Sequence edits to a nanobody against a DUF1048 domain-containing protein

The target is a DUF1048 domain-containing protein from Terrisporobacter, and the sequence used may be one domain of it.

Target sequence: MNIKEIIEEKKEWKAHMARVKALPKDYQIVYKEIQKYIFKVGTVEAKDSMDLLLGIVDFFEEGAALSKEVLEVTGSDVAAFCDDLMKN

Starting nanobody, numbered sequentially along the chain: EVQLVESGGGLVQAGGFLRLSCELRGSFSNLYNMAWFRQAPGKEREFVAGMDPSGNPTEFVKGRFTISRDNAKSTVYLQMSSLKPEDTAIYFCARDILRVIKTSTSAYDYWGRGTQVTVSS

Predicted starting complex, target first:
């Protein structure tokens, strides 16, 4: 991986985290727990984990736009939510 | 852009079968409750079947209609068997961001355009 590719990956991650920081606070808290869980229990490559996290941010942005509470969209068992999402 | 695209409707004789498909474009279908509703002429839209993100089905047309999901294709299916003229309706696919299946139309945030099923006697 060359220097241009490293710079682009840093920009993409920074943009992703900016989207997370724009979420309501309760969503941000749950996102951080999801991230820790996925990296702790996940056996997939980092790229697959990133695609999953991008999908979660899209999902959370939709939930927030619909004025839903974060646990209404994940359920109270956030680990179960992650396990369901990681199936396929 | 989030889209629900139904297919598989048509004209079928009583006792026949059809499989309806609903593709969720622009998102992962296993994040959402996915449901089928139907609306017969002059009637309100009614719940037919749904599947929650964990893959648990809720089916109101017992023994005749079965819901299933293919996560790789982001597609939900309604397998309809032993079709009767009373099953004639426009069938709509819907999704809801909440984790628990709801049977009210007001719970669903996105809807397909519908596919016509006509069962002749």
């Amino acid at each position: 991986m060359n220097i241009k590719e490293i710079i682009e990956e840093k920009k993409e991650w920074k943009a992703h985290m900016a989207r997370v920081k724009a979420l309501p606070k309760d969503y941000q808290i749950v996102y951080k727990e999801i991230q820790k869980y996925i990296f702790k229990v996940g056996t997939v490559e980092a790229k697959d984990s990133m695609d999953l996290l991008l999908g979660i941010v899209d999902f959370f942005e939709e939930g927030a736009a619909l004025s839903k509470e974060v646990l209404e969209v994940t359920g109270s068992d956030v680990a179960a939510f992650c396990d369901d999402l990681m199936k396929n | 852009e989030v889209q629900l695209v139904e297919s598989g409707g048509g004209l079928v004789q009583a006792g026949g079968f059809l499989r309806l498909s609903c593709e969720l474009r622009g998102s992962f279908s296993n994040l959402y409750n996915m449901a089928w509703f139907r609306q017969a002429p002059g009637k309100e839209r009614e719940f037919v079947a749904g599947m929650d993100p964990s893959g648990n089905p809720t089916e109101f047309v017992k023994g005749r209609f079965t819901i299933s999901r293919d996560n790789a294709k982001s597609t939900v299916y309604l397998q309809m068997s032993s079709l009767k003229p009373e099953d004639t309706a426009i069938y709509f696919c819907a999704r809801d961001i909440l984790r628990v299946i709801k049977t009210s139309t007001s719970a669903y945030d996105y809807w397909g355009r519908g596919t016509q099923v006509t069962v002749s006697s």

The structures and the binding outcomes below are all computed predictions; none has been measured.

The first variant carries Ile101 to Val, in the third binding loop (CDR3). In the starting design, Ile101 has no steady contact with the target. The short version for Ile101 to Val: likely better binding. The edit is kept, and the incumbent now carries Val101. Val101 has no steady target contact either, so the contacts do not explain the gain. Valine is slightly smaller than isoleucine and equally greasy, and any benefit is probably indirect.

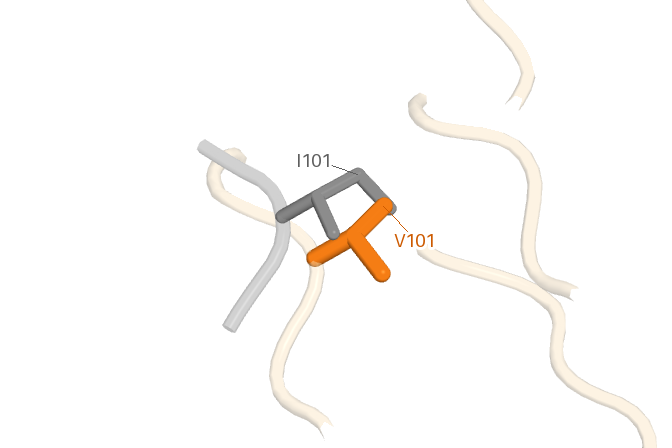
Close-up of Ile101 to Val, with the old side chain in gray and the new one in orange; no target residue, which would be blue, is close enough to be drawn. Only one of the repeated predictions is pictured each time, with dashes for its possible hydrogen bonds; the discussion ignores those that don't recur across predictions.

The next variant is Arg99 to Pro, also in CDR3. Arg99 of the incumbent lies against Val73 and Thr74 of the target, and its side chain hydrogen-bonds to the backbone of Thr74. If the binder is given Arg99 to Pro, it will likely bind the target far worse. The incumbent stands. The model does not settle on a placement for Pro99. A likely reason is that proline has no polar side chain with which to replace arginine's hydrogen bond.

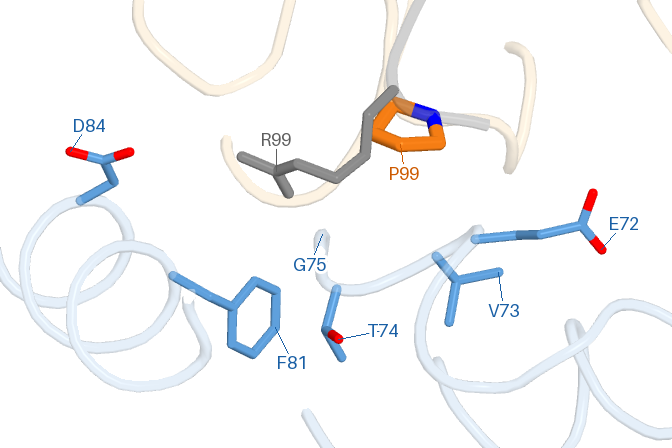
Close-up of Arg99 to Pro, the variant laid onto the earlier design's pose, with target residues Glu72, Val73, Thr74, Gly75, Phe81 and Asp84.

The third variant is Phe28 to Thr, in the first binding loop (CDR1). Phe28 rests on Gly55 and Leu85, which sit on two helices of the target. For Phe28 to Thr, the model expects binding to fall sharply, and the edit is dropped. Thr28 has no reliable position in the prediction. Threonine is small and partly polar, so it probably cannot cover the greasy surface that the phenylalanine ring covers.

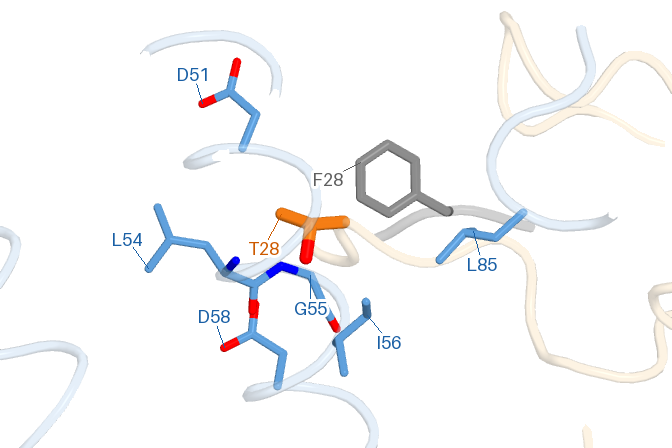
Close-up of Phe28 to Thr, the variant laid onto the earlier design's pose, with target residues Asp51, Leu54, Gly55, Ile56, Asp58 and Leu85.

Arg99 to Tyr follows. In the incumbent, Arg99 still touches Val73 and Thr74 and hydrogen-bonds to the backbone of Thr74. In the Arg99 to Tyr variant, the binder's predicted hold on the target is much weaker, and Arg99 stays. No dependable contacts can be read for Tyr99. Tyrosine is large and can hydrogen-bond, but it lacks arginine's positive charge, which may matter with the target's Asp84 nearby.

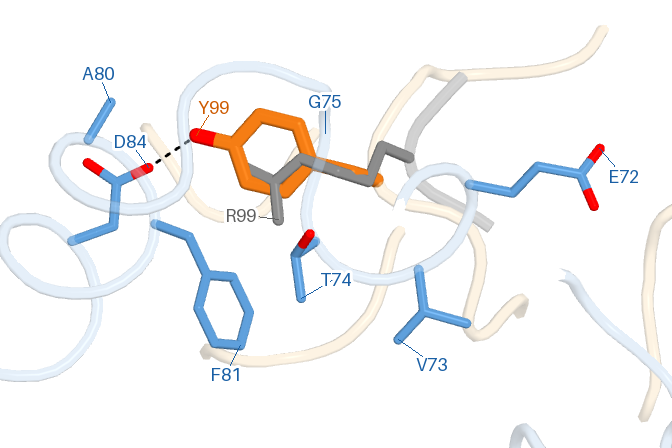
Close-up of Arg99 to Tyr, with target residues Glu72, Val73, Thr74, Gly75, Ala80, Phe81 and Asp84.

The next edit is Leu31 to Phe, in CDR1. Leu31 sits among Phe59, Phe81 and Leu85 of the target, a greasy patch formed by helices. In silico, Leu31 to Phe should not noticeably alter affinity for the target, so the incumbent is retained. Phe31 keeps all three contacts and adds Gly55 and Ile56, while Ile97 of the binder gains Leu66. The likely reading is that one greasy side chain stands in for another here, although the extra contacts bring no predicted gain.

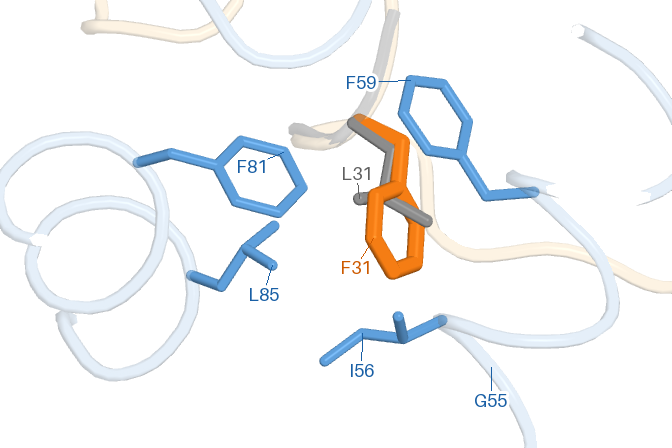
Close-up of Leu31 to Phe, with target residues Gly55, Ile56, Phe59, Phe81 and Leu85.

A double variant combines Leu31 to Arg with Tyr110 to Phe. Leu31 contacts Phe59, Phe81 and Leu85, while Tyr110, in CDR3, only grazes Glu62 of the target. The short version for Leu31 to Arg with Tyr110 to Phe: likely much worse binding. Neither edit is carried forward. Neither new side chain is placed with confidence. A charged arginine probably fits poorly against the greasy patch, but the two edits were made together, so the loss cannot be assigned to one of them.

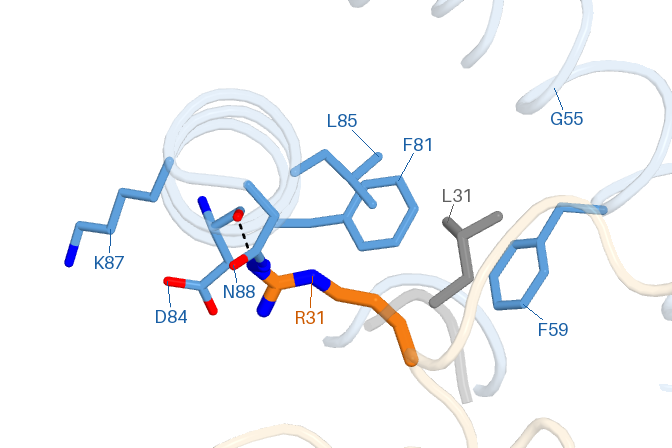
Close-up of Leu31 to Arg, with target residues Gly55, Phe59, Phe81, Asp84, Leu85, Lys87 and Asn88.

Position 31 is edited again, this time Leu31 to Tyr, starting from the same contacts with Phe59, Phe81 and Leu85. If the binder is given Leu31 to Tyr, it will likely bind the target worse. Leucine remains. Tyr31 touches Gly55, Phe59 and Leu85 but no longer Phe81. Elsewhere, Asn71 of the binder gains a hydrogen bond to Asn88 and Ile97 gains Lys68, while Asn30 loses its hydrogen bond to the backbone of Asp84. Tyrosine differs from the tolerated phenylalanine only by a hydroxyl, so that polar group is the likely problem.

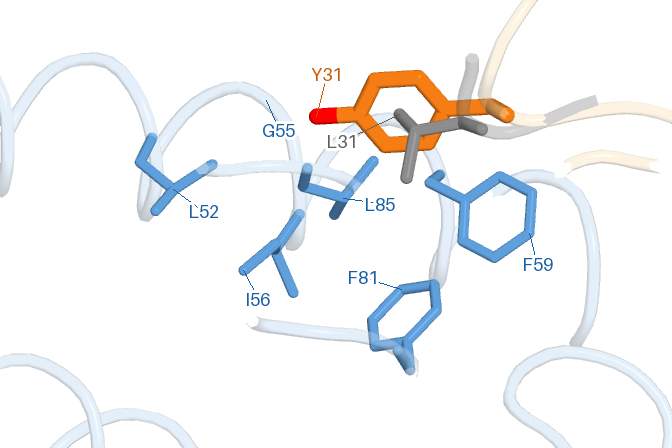
Close-up of Leu31 to Tyr, with target residues Leu52, Gly55, Ile56, Phe59, Phe81 and Leu85.

Next comes Asp109 to Thr, in CDR3. Asp109 just reaches Leu66 of the target in the incumbent, and in the starting design it lies close to Glu62, which is also negatively charged. For Asp109 to Thr, the model expects binding to rise. The incumbent now carries Val101 and Thr109. Thr109 only brushes Glu62; Ile97 gains Leu66, and Tyr32 gives up a hydrogen bond to Glu62. The likely benefit is the removal of a negative charge from the neighborhood of another.

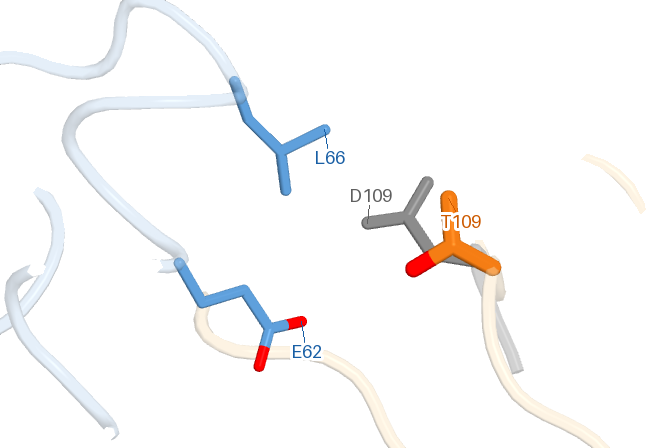
Close-up of Asp109 to Thr, with target residues Glu62 and Leu66.

The following variant pairs Asn30 to Glu with Arg99 to Lys. The side chain of Asn30, in CDR1, hydrogen-bonds to the backbone of Asp84 and rests on Leu85; Arg99 contacts Val73 and Thr74. In the Asn30 to Glu and Arg99 to Lys variant, the binder's predicted hold on the target is much weaker. Both edits are set aside. The model is unsure where either new side chain goes. Glu30 would bring a negative charge near Asp84, a plausible cost, but the share due to Lys99 cannot be separated.

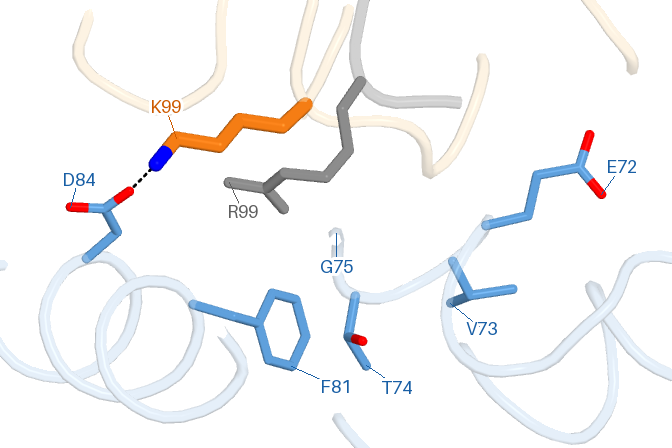
Close-up of Arg99 to Lys, with target residues Glu72, Val73, Thr74, Gly75, Phe81 and Asp84.

Arg99 to Pro is then repeated on the updated incumbent, where Thr109 is present and Arg99 lies against Val73 and Thr74. In silico, Arg99 to Pro should greatly lower affinity for the target, and arginine is retained. Pro99 once more has no trustworthy placement. Proline is shorter than arginine and uncharged, so it probably cannot fill the same role, with or without the change at position 109.

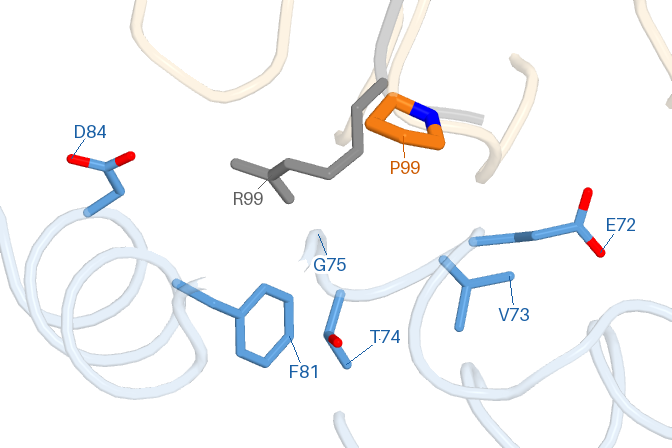
Close-up of Arg99 to Pro, the variant laid onto the earlier design's pose, with target residues Glu72, Val73, Thr74, Gly75, Phe81 and Asp84.

Another double variant joins Ser29 to Phe and Asn30 to Gln, neighbors in CDR1. Ser29 has no steady target contact, whereas Asn30 hydrogen-bonds to the backbone of Asp84 and touches Leu85. The short version for Ser29 to Phe with Asn30 to Gln: likely better binding. Both are kept, joining Val101 and Thr109. Phe29 makes no steady contact, and Gln30 only skims Leu85, Lys87 and Asn88, yet Leu31 gains Ile56. The direct contacts do not account for the gain, and the two edits cannot be told apart.

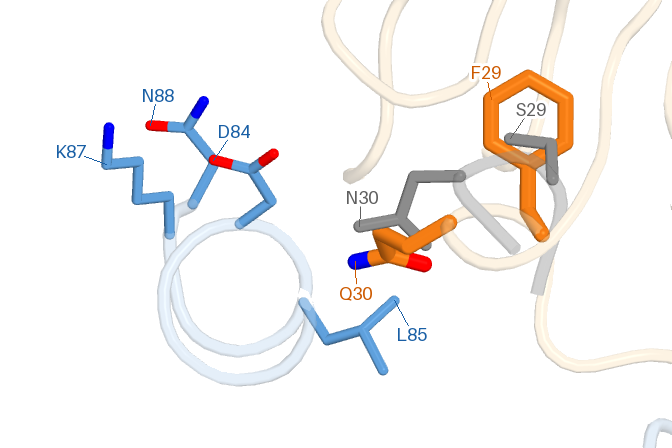
Close-up of Asn30 to Gln and Ser29 to Phe, with target residues Asp84, Leu85, Lys87 and Asn88.

Phe28 to Ser returns to position 28, where phenylalanine now rests on Leu52 of the target. If the binder is given Phe28 to Ser, it will likely bind the target far worse. The edit is rejected. Ser28 makes only marginal contact with Gly55, and a new contact between Thr109 and Leu66 does not make up for it. Serine is probably too small and too polar to replace the aromatic ring.

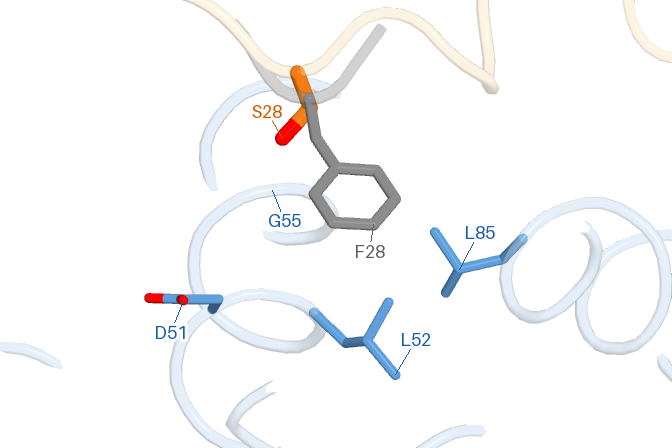
Close-up of Phe28 to Ser, with target residues Asp51, Leu52, Gly55 and Leu85.

Leu31 to Glu is next. Leu31 now reaches Gly55, Ile56, Phe59, Phe81 and Leu85. For Leu31 to Glu, the model expects binding to fall steeply, and leucine holds its place. Glu31 is not confidently positioned. Placing a charged side chain among mostly greasy residues is the likely fault.

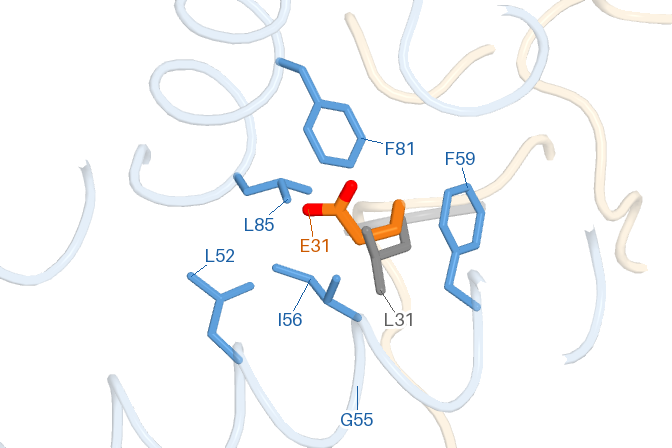
Close-up of Leu31 to Glu, the variant laid onto the earlier design's pose, with target residues Leu52, Gly55, Ile56, Phe59, Phe81 and Leu85.

The next variant combines Leu31 to Val with Arg99 to Lys. Leu31 has the same five contacts, and Arg99 touches Val73 and Thr74 and forms a salt bridge with Asp84. In the Leu31 to Val and Arg99 to Lys variant, the binder's predicted hold on the target is far weaker, and neither edit is adopted. Val31 keeps only Phe59 and Leu85. Lys99 keeps the salt bridge and gains a backbone-to-backbone hydrogen bond with Glu72, but loses Val73 and Thr74. Phe28 gains Gly55, and Tyr32 a hydrogen bond to Glu62. Lost greasy contact is the likely cause, though which edit costs more is unknown.

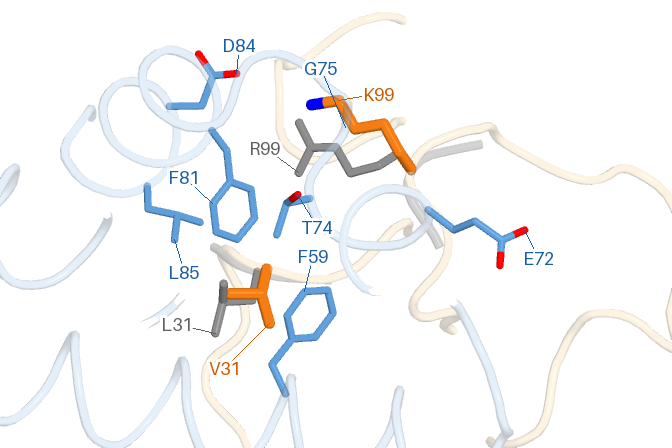
Close-up of Arg99 to Lys and Leu31 to Val, with target residues Phe59, Glu72, Thr74, Gly75, Phe81, Asp84 and Leu85.

Phe28 to Tyr follows, with Phe28 resting on Leu52 in the incumbent. In silico, Phe28 to Tyr should raise affinity for the target. The edit is kept, alongside Phe29, Gln30, Val101 and Thr109. Tyr28 holds on to Leu52 and adds Asp51. Tyrosine keeps the aromatic ring, and its hydroxyl probably suits a site where greasy and polar residues meet.

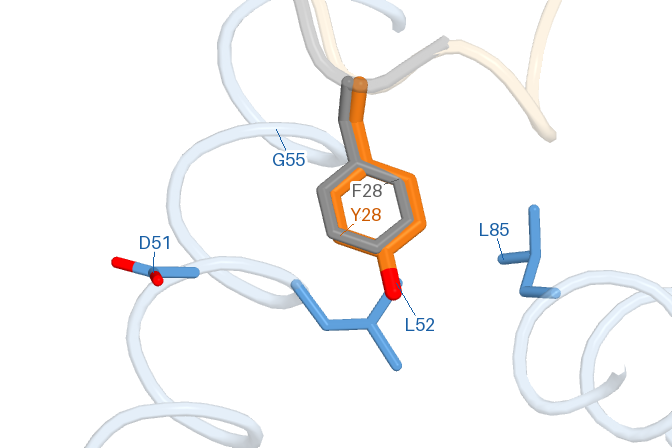
Close-up of Phe28 to Tyr, with target residues Asp51, Leu52, Gly55 and Leu85.

The next variant is Tyr28 to His, replacing the side chain that lies against Asp51 and Leu52. The short version for Tyr28 to His: likely much worse binding. Tyr28 remains. His28 hydrogen-bonds to both the backbone and the side chain of Asp51 and touches Gly55, but Leu52 is lost, and Leu31 loses Phe81. Histidine's smaller, more polar ring probably covers the greasy surface less well, and the added hydrogen bonds do not compensate in the prediction.

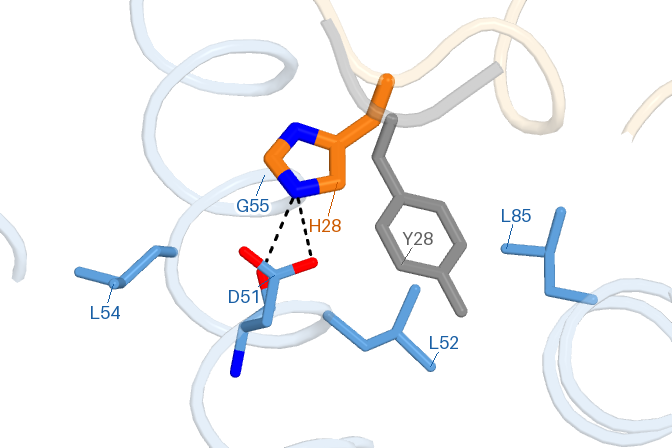
Close-up of Tyr28 to His, with target residues Asp51, Leu52, Leu54, Gly55 and Leu85.

Leu31 to Pro is then tried against leucine's contacts with Gly55, Ile56, Phe59, Phe81 and Leu85. If the binder is given Leu31 to Pro, it will likely bind the target far worse, so the incumbent is unchanged. Pro31 keeps Phe59, Phe81 and Leu85 but not Gly55 or Ile56. Tyr28 trades Asp51 for Gly55, and Tyr32 gains a hydrogen bond to Glu62. Proline is greasy but compact and rigid, which probably limits its reach and disturbs the loop.

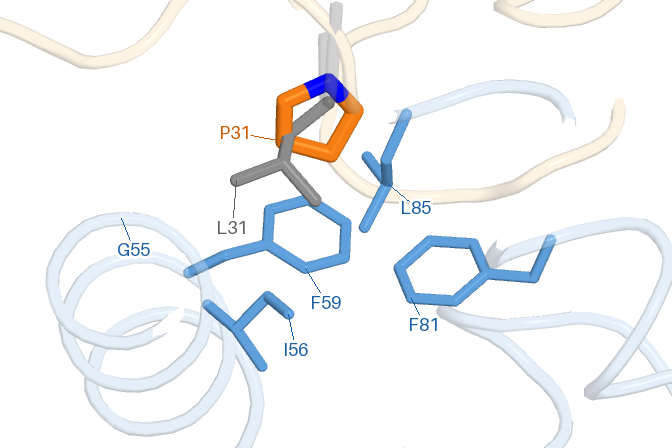
Close-up of Leu31 to Pro, with target residues Gly55, Ile56, Phe59, Phe81 and Leu85.

The last variant is Arg95 to Tyr, in CDR3. Arg95 forms a salt bridge with Glu62 of the target. For Arg95 to Tyr, the model expects binding to drop heavily, and arginine stays. Tyr95 finds no steady contact, and the whole predicted pose shifts: Tyr28 loses Asp51 and Leu52, and Leu31 loses Gly55. An uncharged tyrosine cannot form the salt bridge, which is the likely origin of the loss.

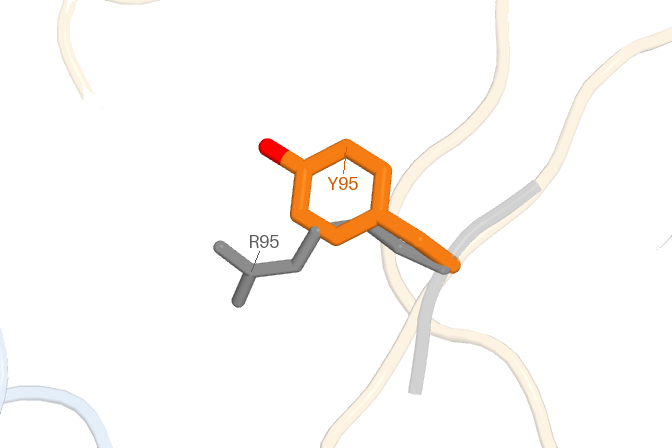
Close-up of Arg95 to Tyr, the old binder laid onto the new pose; no target residue is close enough to be drawn.

The overall best is therefore the incumbent with Tyr28, Phe29, Gln30, Val101 and Thr109, predicted to bind far better than the starting design.

Final nanobody: EVQLVESGGGLVQAGGFLRLSCELRGSYFQLYNMAWFRQAPGKEREFVAGMDPSGNPTEFVKGRFTISRDNAKSTVYLQMSSLKPEDTAIYFCARDILRVVKTSTSAYTYWGRGTQVTVSS

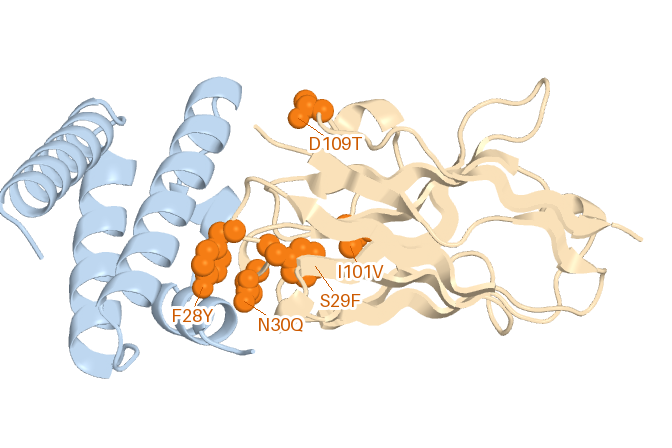
The whole final complex, with the target in pale blue, the binder in pale orange, and the side chains that differ from the start as orange spheres.

Taken together, the predictions favor a binder that sets greasy and aromatic side chains against the target's helices and fixes the edges with positive charge. Position 31 wants a greasy side chain that fills the patch around Gly55, Ile56, Phe59, Phe81 and Leu85. Leucine serves, and phenylalanine was its equal in an earlier background; tyrosine, glutamate and proline all cost predicted binding. Arginine and valine also appeared in losing variants, but only with second edits. Position 28 wants an aromatic ring over Leu52, best as tyrosine beside Asp51; threonine, serine and histidine are to be avoided.

Arginine is favored at positions 95 and 99, facing Glu62 and Asp84 respectively. At 99, proline and tyrosine fail alone; lysine appears only in losing pairs, so its own effect remains open, although one of those pairs kept the salt bridge. At 109, neutral threonine is preferred to aspartate, in keeping with the nearby Glu62. The gains from Val101 and from the Phe29 and Gln30 pair are worth keeping, but their contacts do not explain them. Ile97 and Leu98 add greasy contacts, and Ser54 a hydrogen bond to Asp84, but none of these three was varied, so their importance is untested even in the model.